The target was a DUF1722 domain-containing protein from Staphylococcaceae.

Target sequence: MKGNKQAELLWAKYKYEVMWHSQKHYLAIREVLKQEVDINDIQTLIDDALVIKPTKGSILNTFDHLWGYFKKICEVDEKQQYLALKENFMNDEAAASVLIQFIQKLSVRYNVAYLLNSSLLFKFDK

Starting minibinder sequence: DEDLFDEFFKLLGELAKKDPEFYELAMKIGRAITKRLSAQGKSPKEIAEAVLEAWREFAEKYFPN

This is the structural model for those sequences.
Amino acid sequence: MKGNKQAELLWAKYKYEVMWHSQKHYLAIREVLKQEVDINDIQTLIDDALVIKPTKGSILNTFDHLWGYFKKICEVDEKQQYLALKENFMNDEAAASVLIQFIQKLSVRYNVAYLLNSSLLFKFDK
Amino acid sequence: DEDLFDEFFKLLGELAKKDPEFYELAMKIGRAITKRLSAQGKSPKEIAEAVLEAWREFAEKYFPN
């Protein structure tokens, strides 16, 4: 039981970075978490996911999931920015880091603690 | 048991043909579950049932999308 809580906290930190790299690993880790497995096995699966090169599809899927935190509370111009960034990223006119900068900005503005503690939001930082 | 293993191999074979990456992830899921349940003293039948159920749930999420 204590190991399951630690595994859940580890997952909360890394789940969106895993999704960004591989939706398939995201699904697999969620499945394993139902069975209260060893935290070291969860860490290994996360590490495996993070070495996979993200695709345009996995990045867009993740961006859409993150947008879900804001879609009911956002301003009209923020929704237009979301739609424009999606289109620009699909057309290779915006870098993936710009999508994360947008989510980071909204997370600060709306004080979304879960996202502010997510490893993905700091992936492009130095 | 024999019937459980037959269902197990049939599901595994069908899903592996569709996507080798699915097969690799399914094996990782199965190994993690087997390791935990074996450490708990679960029987081979109990372990096979848990892995099969996990694979069914994983496949349901993996393939509709």
């Amino acid at each position: 039981m204590k190991g399951n809580k630690q595994a859940e906290l580890l997952w909360a930190k890394y789940k969106y970075e895993v999704m960004w790299h591989s939706q398939k690993h995201y699904l697999a880790i969620r499945e394993v978490l139902k069975q209260e497995v060893d935290i070291n096995d969860i860490q290994t699966l996360i590490d495996d996911a993070l070495v996979i090169k993200p695709t345009k599809g996995s990045i867009l899927n993740t961006f859409d999931h993150l947008w879900g935190y804001f879609k009911k509370i956002c301003e009209v111009d923020e929704k237009q920015q979301y739609l424009a960034l999606k289109e620009n990223f699909m057309n290779d006119e915006a870098a993936a880091s710009v999508l994360i900068q947008f989510i980071q900005k909204l997370s600060v503005r709306y004080n979304v603690a879960y996202l502010l503690n997510s490893s993905l939001l700091f992936k492009f930082d130095k | 048991d024999e019937d459980l293993f037959d269902e197990f191999f049939k599901l595994l074979g069908e899903l592996a043909k569709k996507d080798p990456e699915f097969y690799e992830l399914a094996m990782k899921i199965g190994r993690a579950i087997t390791k935990r349940l074996s450490a708990q003293g679960k029987s081979p039948k109990e372990i096979a049932e848990a892995v099969l159920e996990a694979w069914r749930e994983f496949a349901e999420k993996y393939f509709p999308n």

All structures and binding outcomes described here were computed predictions, not measurements.

The first trial made K28→D + I29→M in the binder's second helix, and the variant ranked far lower than its parent, the starting design. K28 had rested against target L45 and formed a salt bridge with target D48, while I29 had lain against target A28, E31 and V32. The variant could not be placed reliably on the target. An aspartate facing D48 would plausibly turn attraction into repulsion, although its effect could not be separated from that of the methionine.

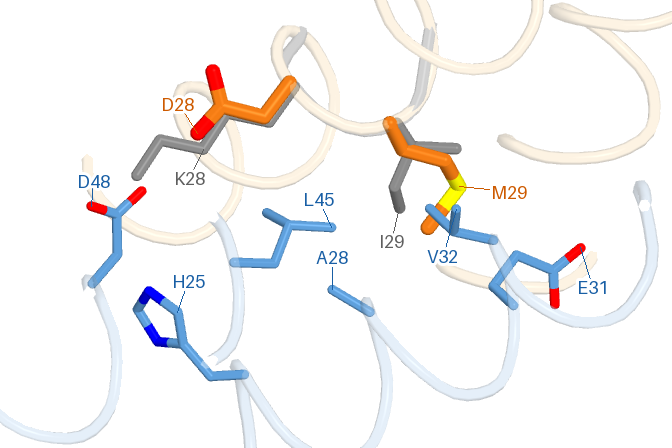
K28→D + I29→M overlaid on the parent's pose, with old side chains in gray, new ones in orange, and target H25, A28, E31, V32, L45 and D48 in blue. These views use one predicted model apiece and draw its polar contacts as dashes; a bond that most other predictions lack is treated as absent in the text.

With E21→Y, also in the second helix, computed binding went down sharply. The glutamate had both touched target K24 and paired with its charge, and the tyrosine variant had no dependable binding pose. An aromatic ring can lie along a lysine side chain, but it cannot supply a salt bridge.

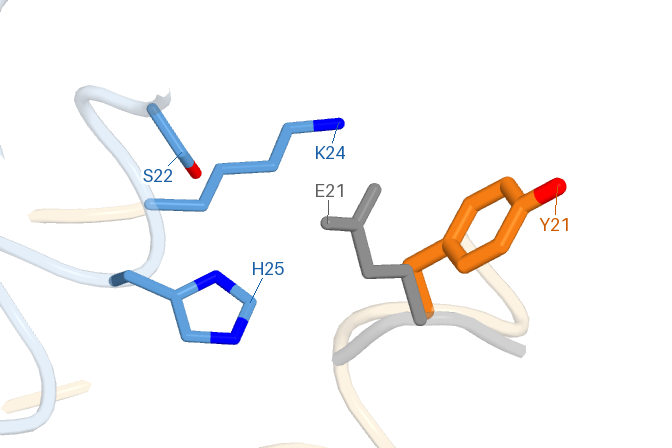
E21→Y beside target S22, K24 and H25.

At the same position, E21→K gave a far lower predicted affinity than the parent. The complex was again uncertain, and the substitution would have set a positive charge next to target K24. Since neutral and cationic replacements both fared badly, the negative charge of binder E21 was probably what mattered.

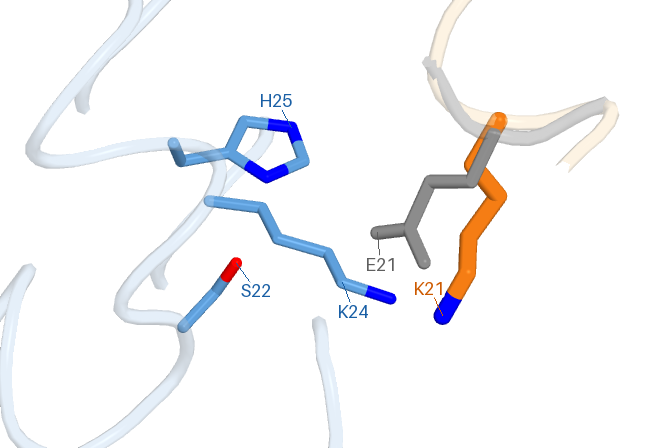
E21→K superimposed on the parent's pose, near target S22, K24 and H25.

The next trial combined D19→E + K61→L and ranked far lower. Binder D19, in a loop, had only grazed target K24, and E19 kept no consistent contact. In the third helix, L61 leaned on target L27 just as the lysine had. These small differences did not explain so large a loss.

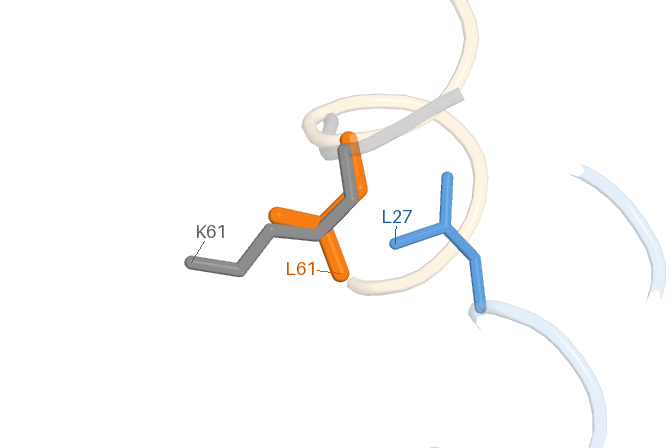
K61→L next to target L27.

Predicted affinity was lower after L25→I in the second helix. The leucine had reached target K24, H25 and A28, whereas the isoleucine no longer met A28, and binder I29 and A54 both lost contact with target E31. The two side chains are isomers, so shape was the likely cause: branching closer to the backbone may have altered how the helix sat on the target.

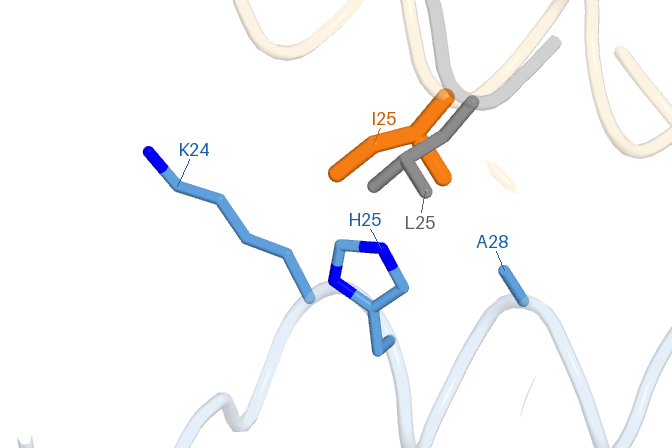
L25→I with target K24, H25 and A28.

R36→E, farther along the second helix, sent computed binding steeply down. The arginine had hydrogen-bonded to the backbone of target E36 and lain against target V37, and no trustworthy arrangement emerged for the variant. A glutamate side chain cannot stand in as a hydrogen-bond donor, and it was probably repelled by a target loop that already carried the acidic E36 and D38.

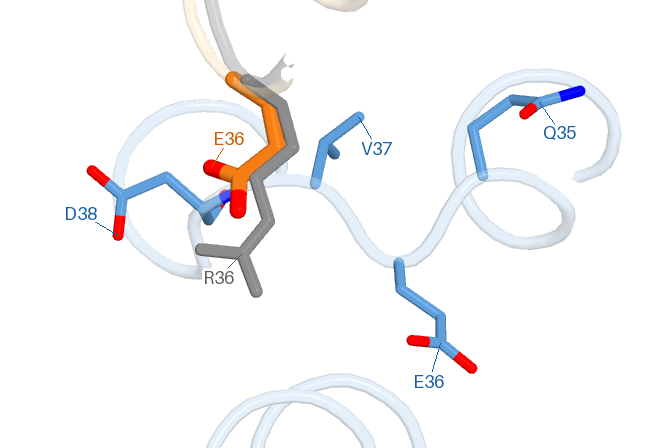
Binder R36→E overlaid on the parent's pose, alongside target Q35, E36, V37 and D38.

A variant carrying K28→Y + E57→K ranked far lower than the parent. It gave up two salt-bridging residues, K28 opposite target D48 and the third helix's E57 opposite target K34, and its position on the target was left in doubt. Either substitution, or both, could have been responsible.

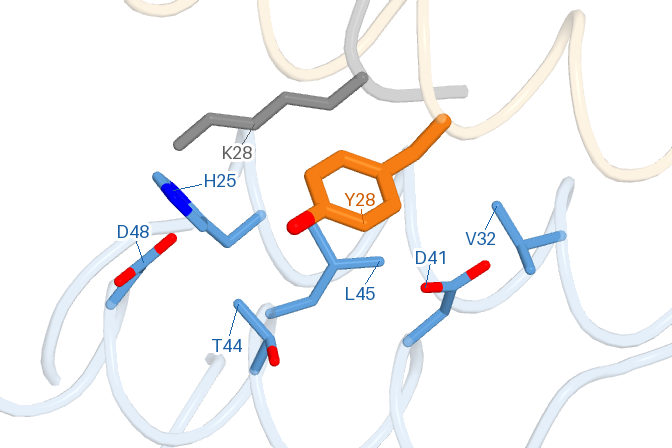
K28→Y among target H25, V32, D41, T44, L45 and D48.

When E57→S was made alone, computed binding went up. The glutamate had been in a mixed environment, attracted to target K34 but close to the like charge of target E31. Serine formed hydrogen bonds with both. Because a hydroxyl can donate and accept hydrogen bonds without carrying a charge, the likely gain was relief from repulsion with both partners still engaged. This variant became the parent.

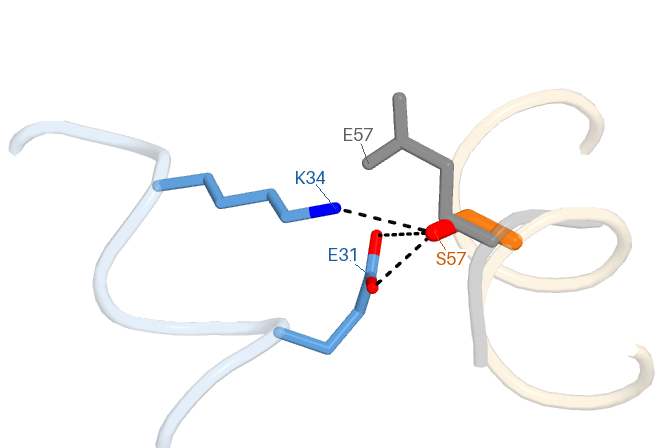
E57→S with target E31 and K34.

Adding E7→Q + A32→I gave a higher predicted affinity than the new parent. Position 7, in the first helix, had no persistent contact with the target before or after. In the second helix, binder A32 had touched target V32 and D41, and isoleucine kept these while extending to V37 and L45. Fuller coverage of this largely nonpolar patch was the likelier explanation, though neither substitution was tested alone. Both were carried forward, giving a parent with Q7, I32 and S57.

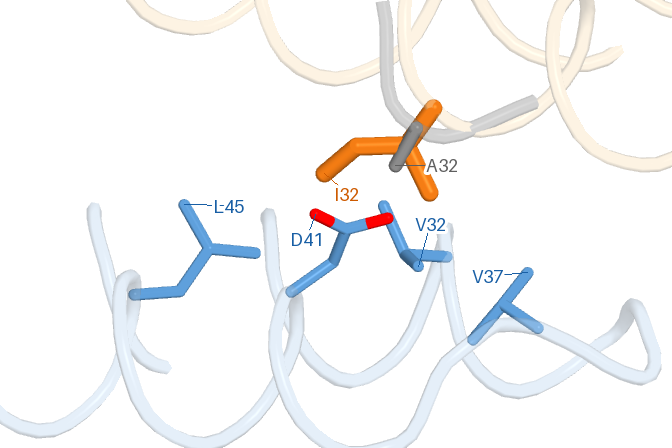
A32→I against target V32, V37, D41 and L45.

The trial of I29→W ranked far lower. Binder I29 had fitted against A28, E31 and V32 on the face of a target helix, and with tryptophan there the complex could not be modelled with confidence. The indole was probably too bulky for a place where the two helices approached closely.

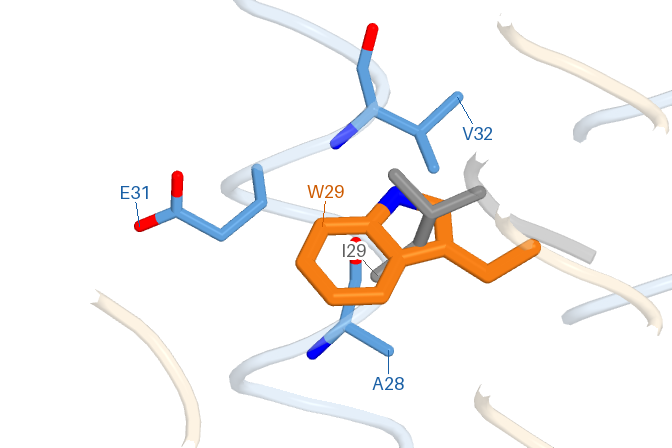
Binder I29→W facing target A28, E31 and V32.

Computed binding went down with S57→A + F58→Y in the third helix. Alanine only brushed target E31 and K34, to which serine had hydrogen-bonded. Tyrosine retained the phenylalanine's contacts with target L27 and A28, reached E31, and made a hydrogen bond to the backbone of target K24. Elsewhere, binder I29 and A54 came away from E31, and binder K35 lost its salt bridge to target D38. The new contacts apparently did not repay the losses, but the cost could not be assigned to one substitution.

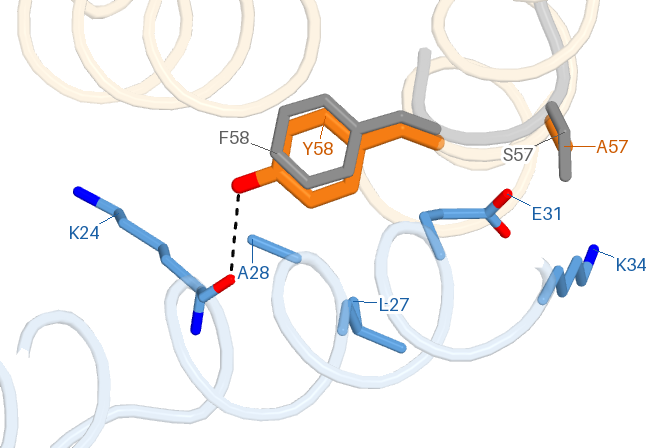
S57→A + F58→Y with target K24, L27, A28, E31 and K34.

S57→K on its own left predicted affinity lower than the parent's. Lysine made only glancing contact with target E31 and K34 in place of the serine's hydrogen bonds, and binder I29 lost its hold on E31. Taken with the earlier glutamate, this suggested that a long side chain of either charge was poorly suited to a site flanked by both an acid and a base.

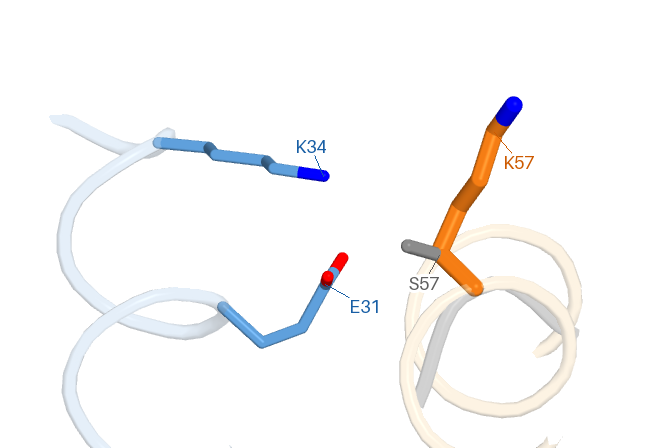
S57→K near target E31 and K34.

The F58→W variant ranked lower. Tryptophan still covered target L27 and A28, spread to K24 and E31, and hydrogen-bonded to the K24 backbone. Binder F22 and Y62 gained contacts with target K24 and Q23, respectively, and binder K61 formed a salt bridge with target E31. However, binder I29 separated from A28 and E31, and binder E21 no longer nestled against K24. The larger ring seemed to have won its extra contacts at the expense of the second helix's fit.

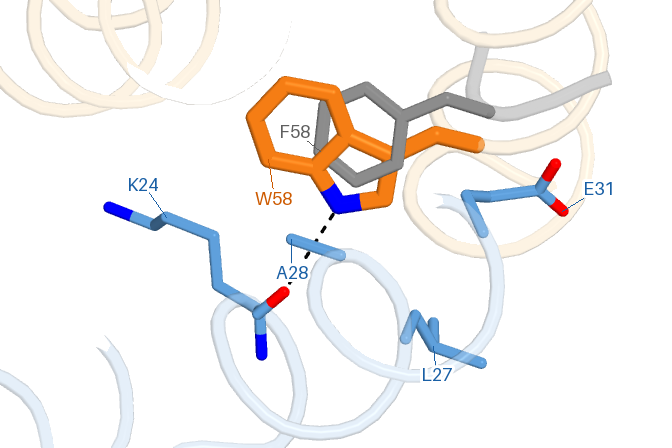
F58→W beside target K24, L27, A28 and E31.

After E53→D + Y62→K, both in the third helix, computed binding went down. Position 53 stayed at the fringe of target E31 with either acid. Y62 had lain along target K24 and hydrogen-bonded to it, whereas K62 found no lasting partner, and the salt bridge from binder K35 to target D38 also disappeared. Loss of the tyrosine, perhaps with repulsion between K62 and K24, was the more plausible cause, though the trial did not isolate it.

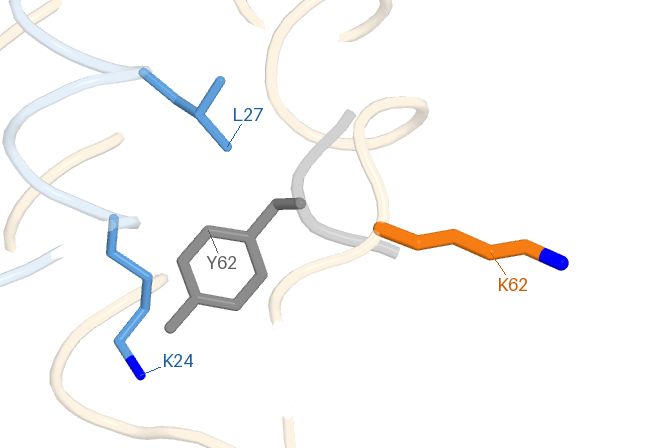
Y62→K with target K24 and L27.

L25→G produced a much lower predicted affinity. It removed the side chain that had spanned target K24, H25 and A28, and no convincing pose remained. Glycine would leave a gap there and also tends to destabilize helices. As with isoleucine, the result pointed to a need for a side chain that filled this site closely.

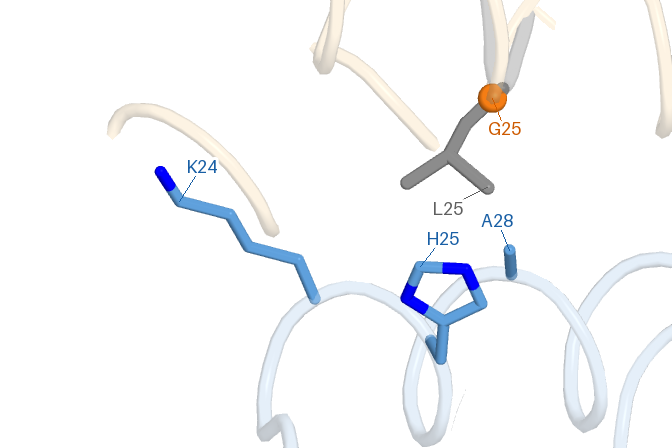
L25→G laid over the parent's pose, with target K24, H25 and A28.

With Q40→K in the second helix, computed binding was essentially unchanged. Glutamine had scarcely reached target E36, and lysine formed a salt bridge with it. An ion pair at the rim of an interface often adds little, because water already solvates both charges well, and that may have applied here. The substitution was not retained.

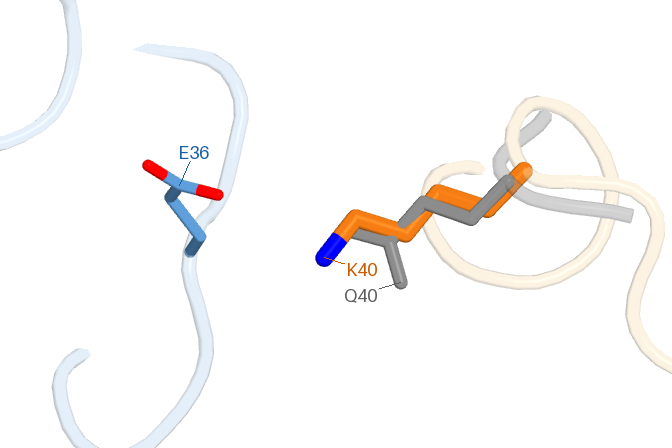
Q40→K next to target E36.

A54→M, in the third helix, ranked lower than the parent. Methionine touched target E31 as alanine had, but the surrounding contacts shifted. Binder I33 met target V32, Y62 met target L27, and K61 paired with target E31. Meanwhile binder I29 lost target E31, I32 lost target V32, and K35 lost its bridge to target D38. The longer side chain may have acted as a wedge where alanine had allowed a close approach.

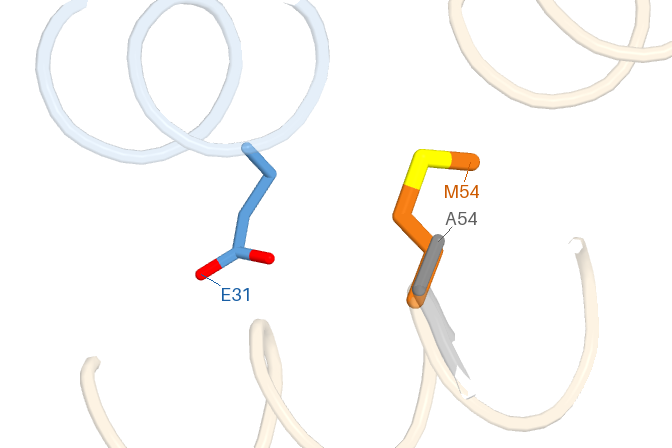
A54→M against target E31.

Predicted affinity was lower for L25→F + F58→S. Phenylalanine at binder position 25 kept target H25 and A28, left K24, and reached target I29, L45 and D48. Serine still touched target L27 and A28, though with much less nonpolar surface to offer than a ring. Binder F22 picked up target K24 and H25, but binder E21 gave up its contact and salt bridge with K24 and touched target I52 instead, and binder I29 lost target E31. The rearrangement probably cost more than it gained, and neither substitution could be blamed alone.

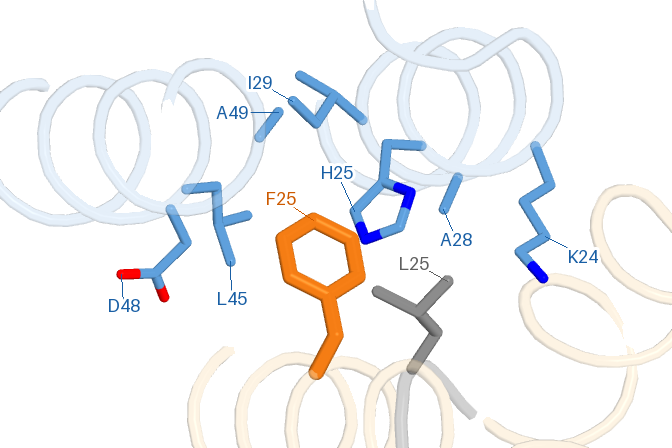
L25→F among target K24, H25, A28, I29, L45, D48 and A49.

The best design overall carried E7→Q + A32→I + E57→S. It ranked far higher than the starting design, and its interface was predicted with confidence.

Final minibinder sequence: DEDLFDQFFKLLGELAKKDPEFYELAMKIGRIITKRLSAQGKSPKEIAEAVLEAWRSFAEKYFPN

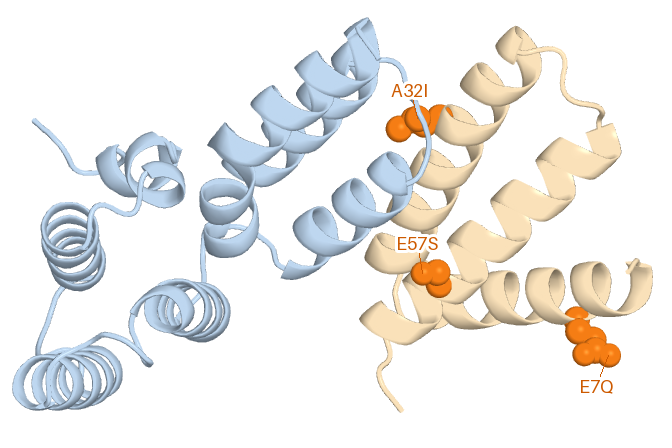
The whole final complex, with the target in pale blue, the binder in pale orange, and the side chains introduced by E7→Q + A32→I + E57→S as orange spheres.

Against this target, the predictions favored a closely fitted nonpolar center on the binder's second and third helices. Binder L25, I29 and F58 surrounded target A28, a small A54 lay beside target E31, and the best design had a larger aliphatic residue, I32, against target V32, V37 and L45.

Around that center, the preferred designs matched polar groups to their neighbors. Binder E21 and Y62 offered an acid and a hydrogen-bonding aromatic ring to target K24. The basic K28, K35 and R36 faced the target's acidic D48, D38 and D41, and E36, although only R36 among them was tested alone. At binder position 57, near both target E31 and K34, a small neutral hydroxyl did better than either charge tried.

The predictions disfavored removing the acid at binder position 21, reversing the charge at 36, shrinking or rebranching L25, and adding bulk such as tryptophan at 29 or 58 or methionine at 54. Several lower-ranked variants gained new contacts while pulling binder I29 away from target E31, so extra contact appeared worthwhile only when the existing fit was preserved.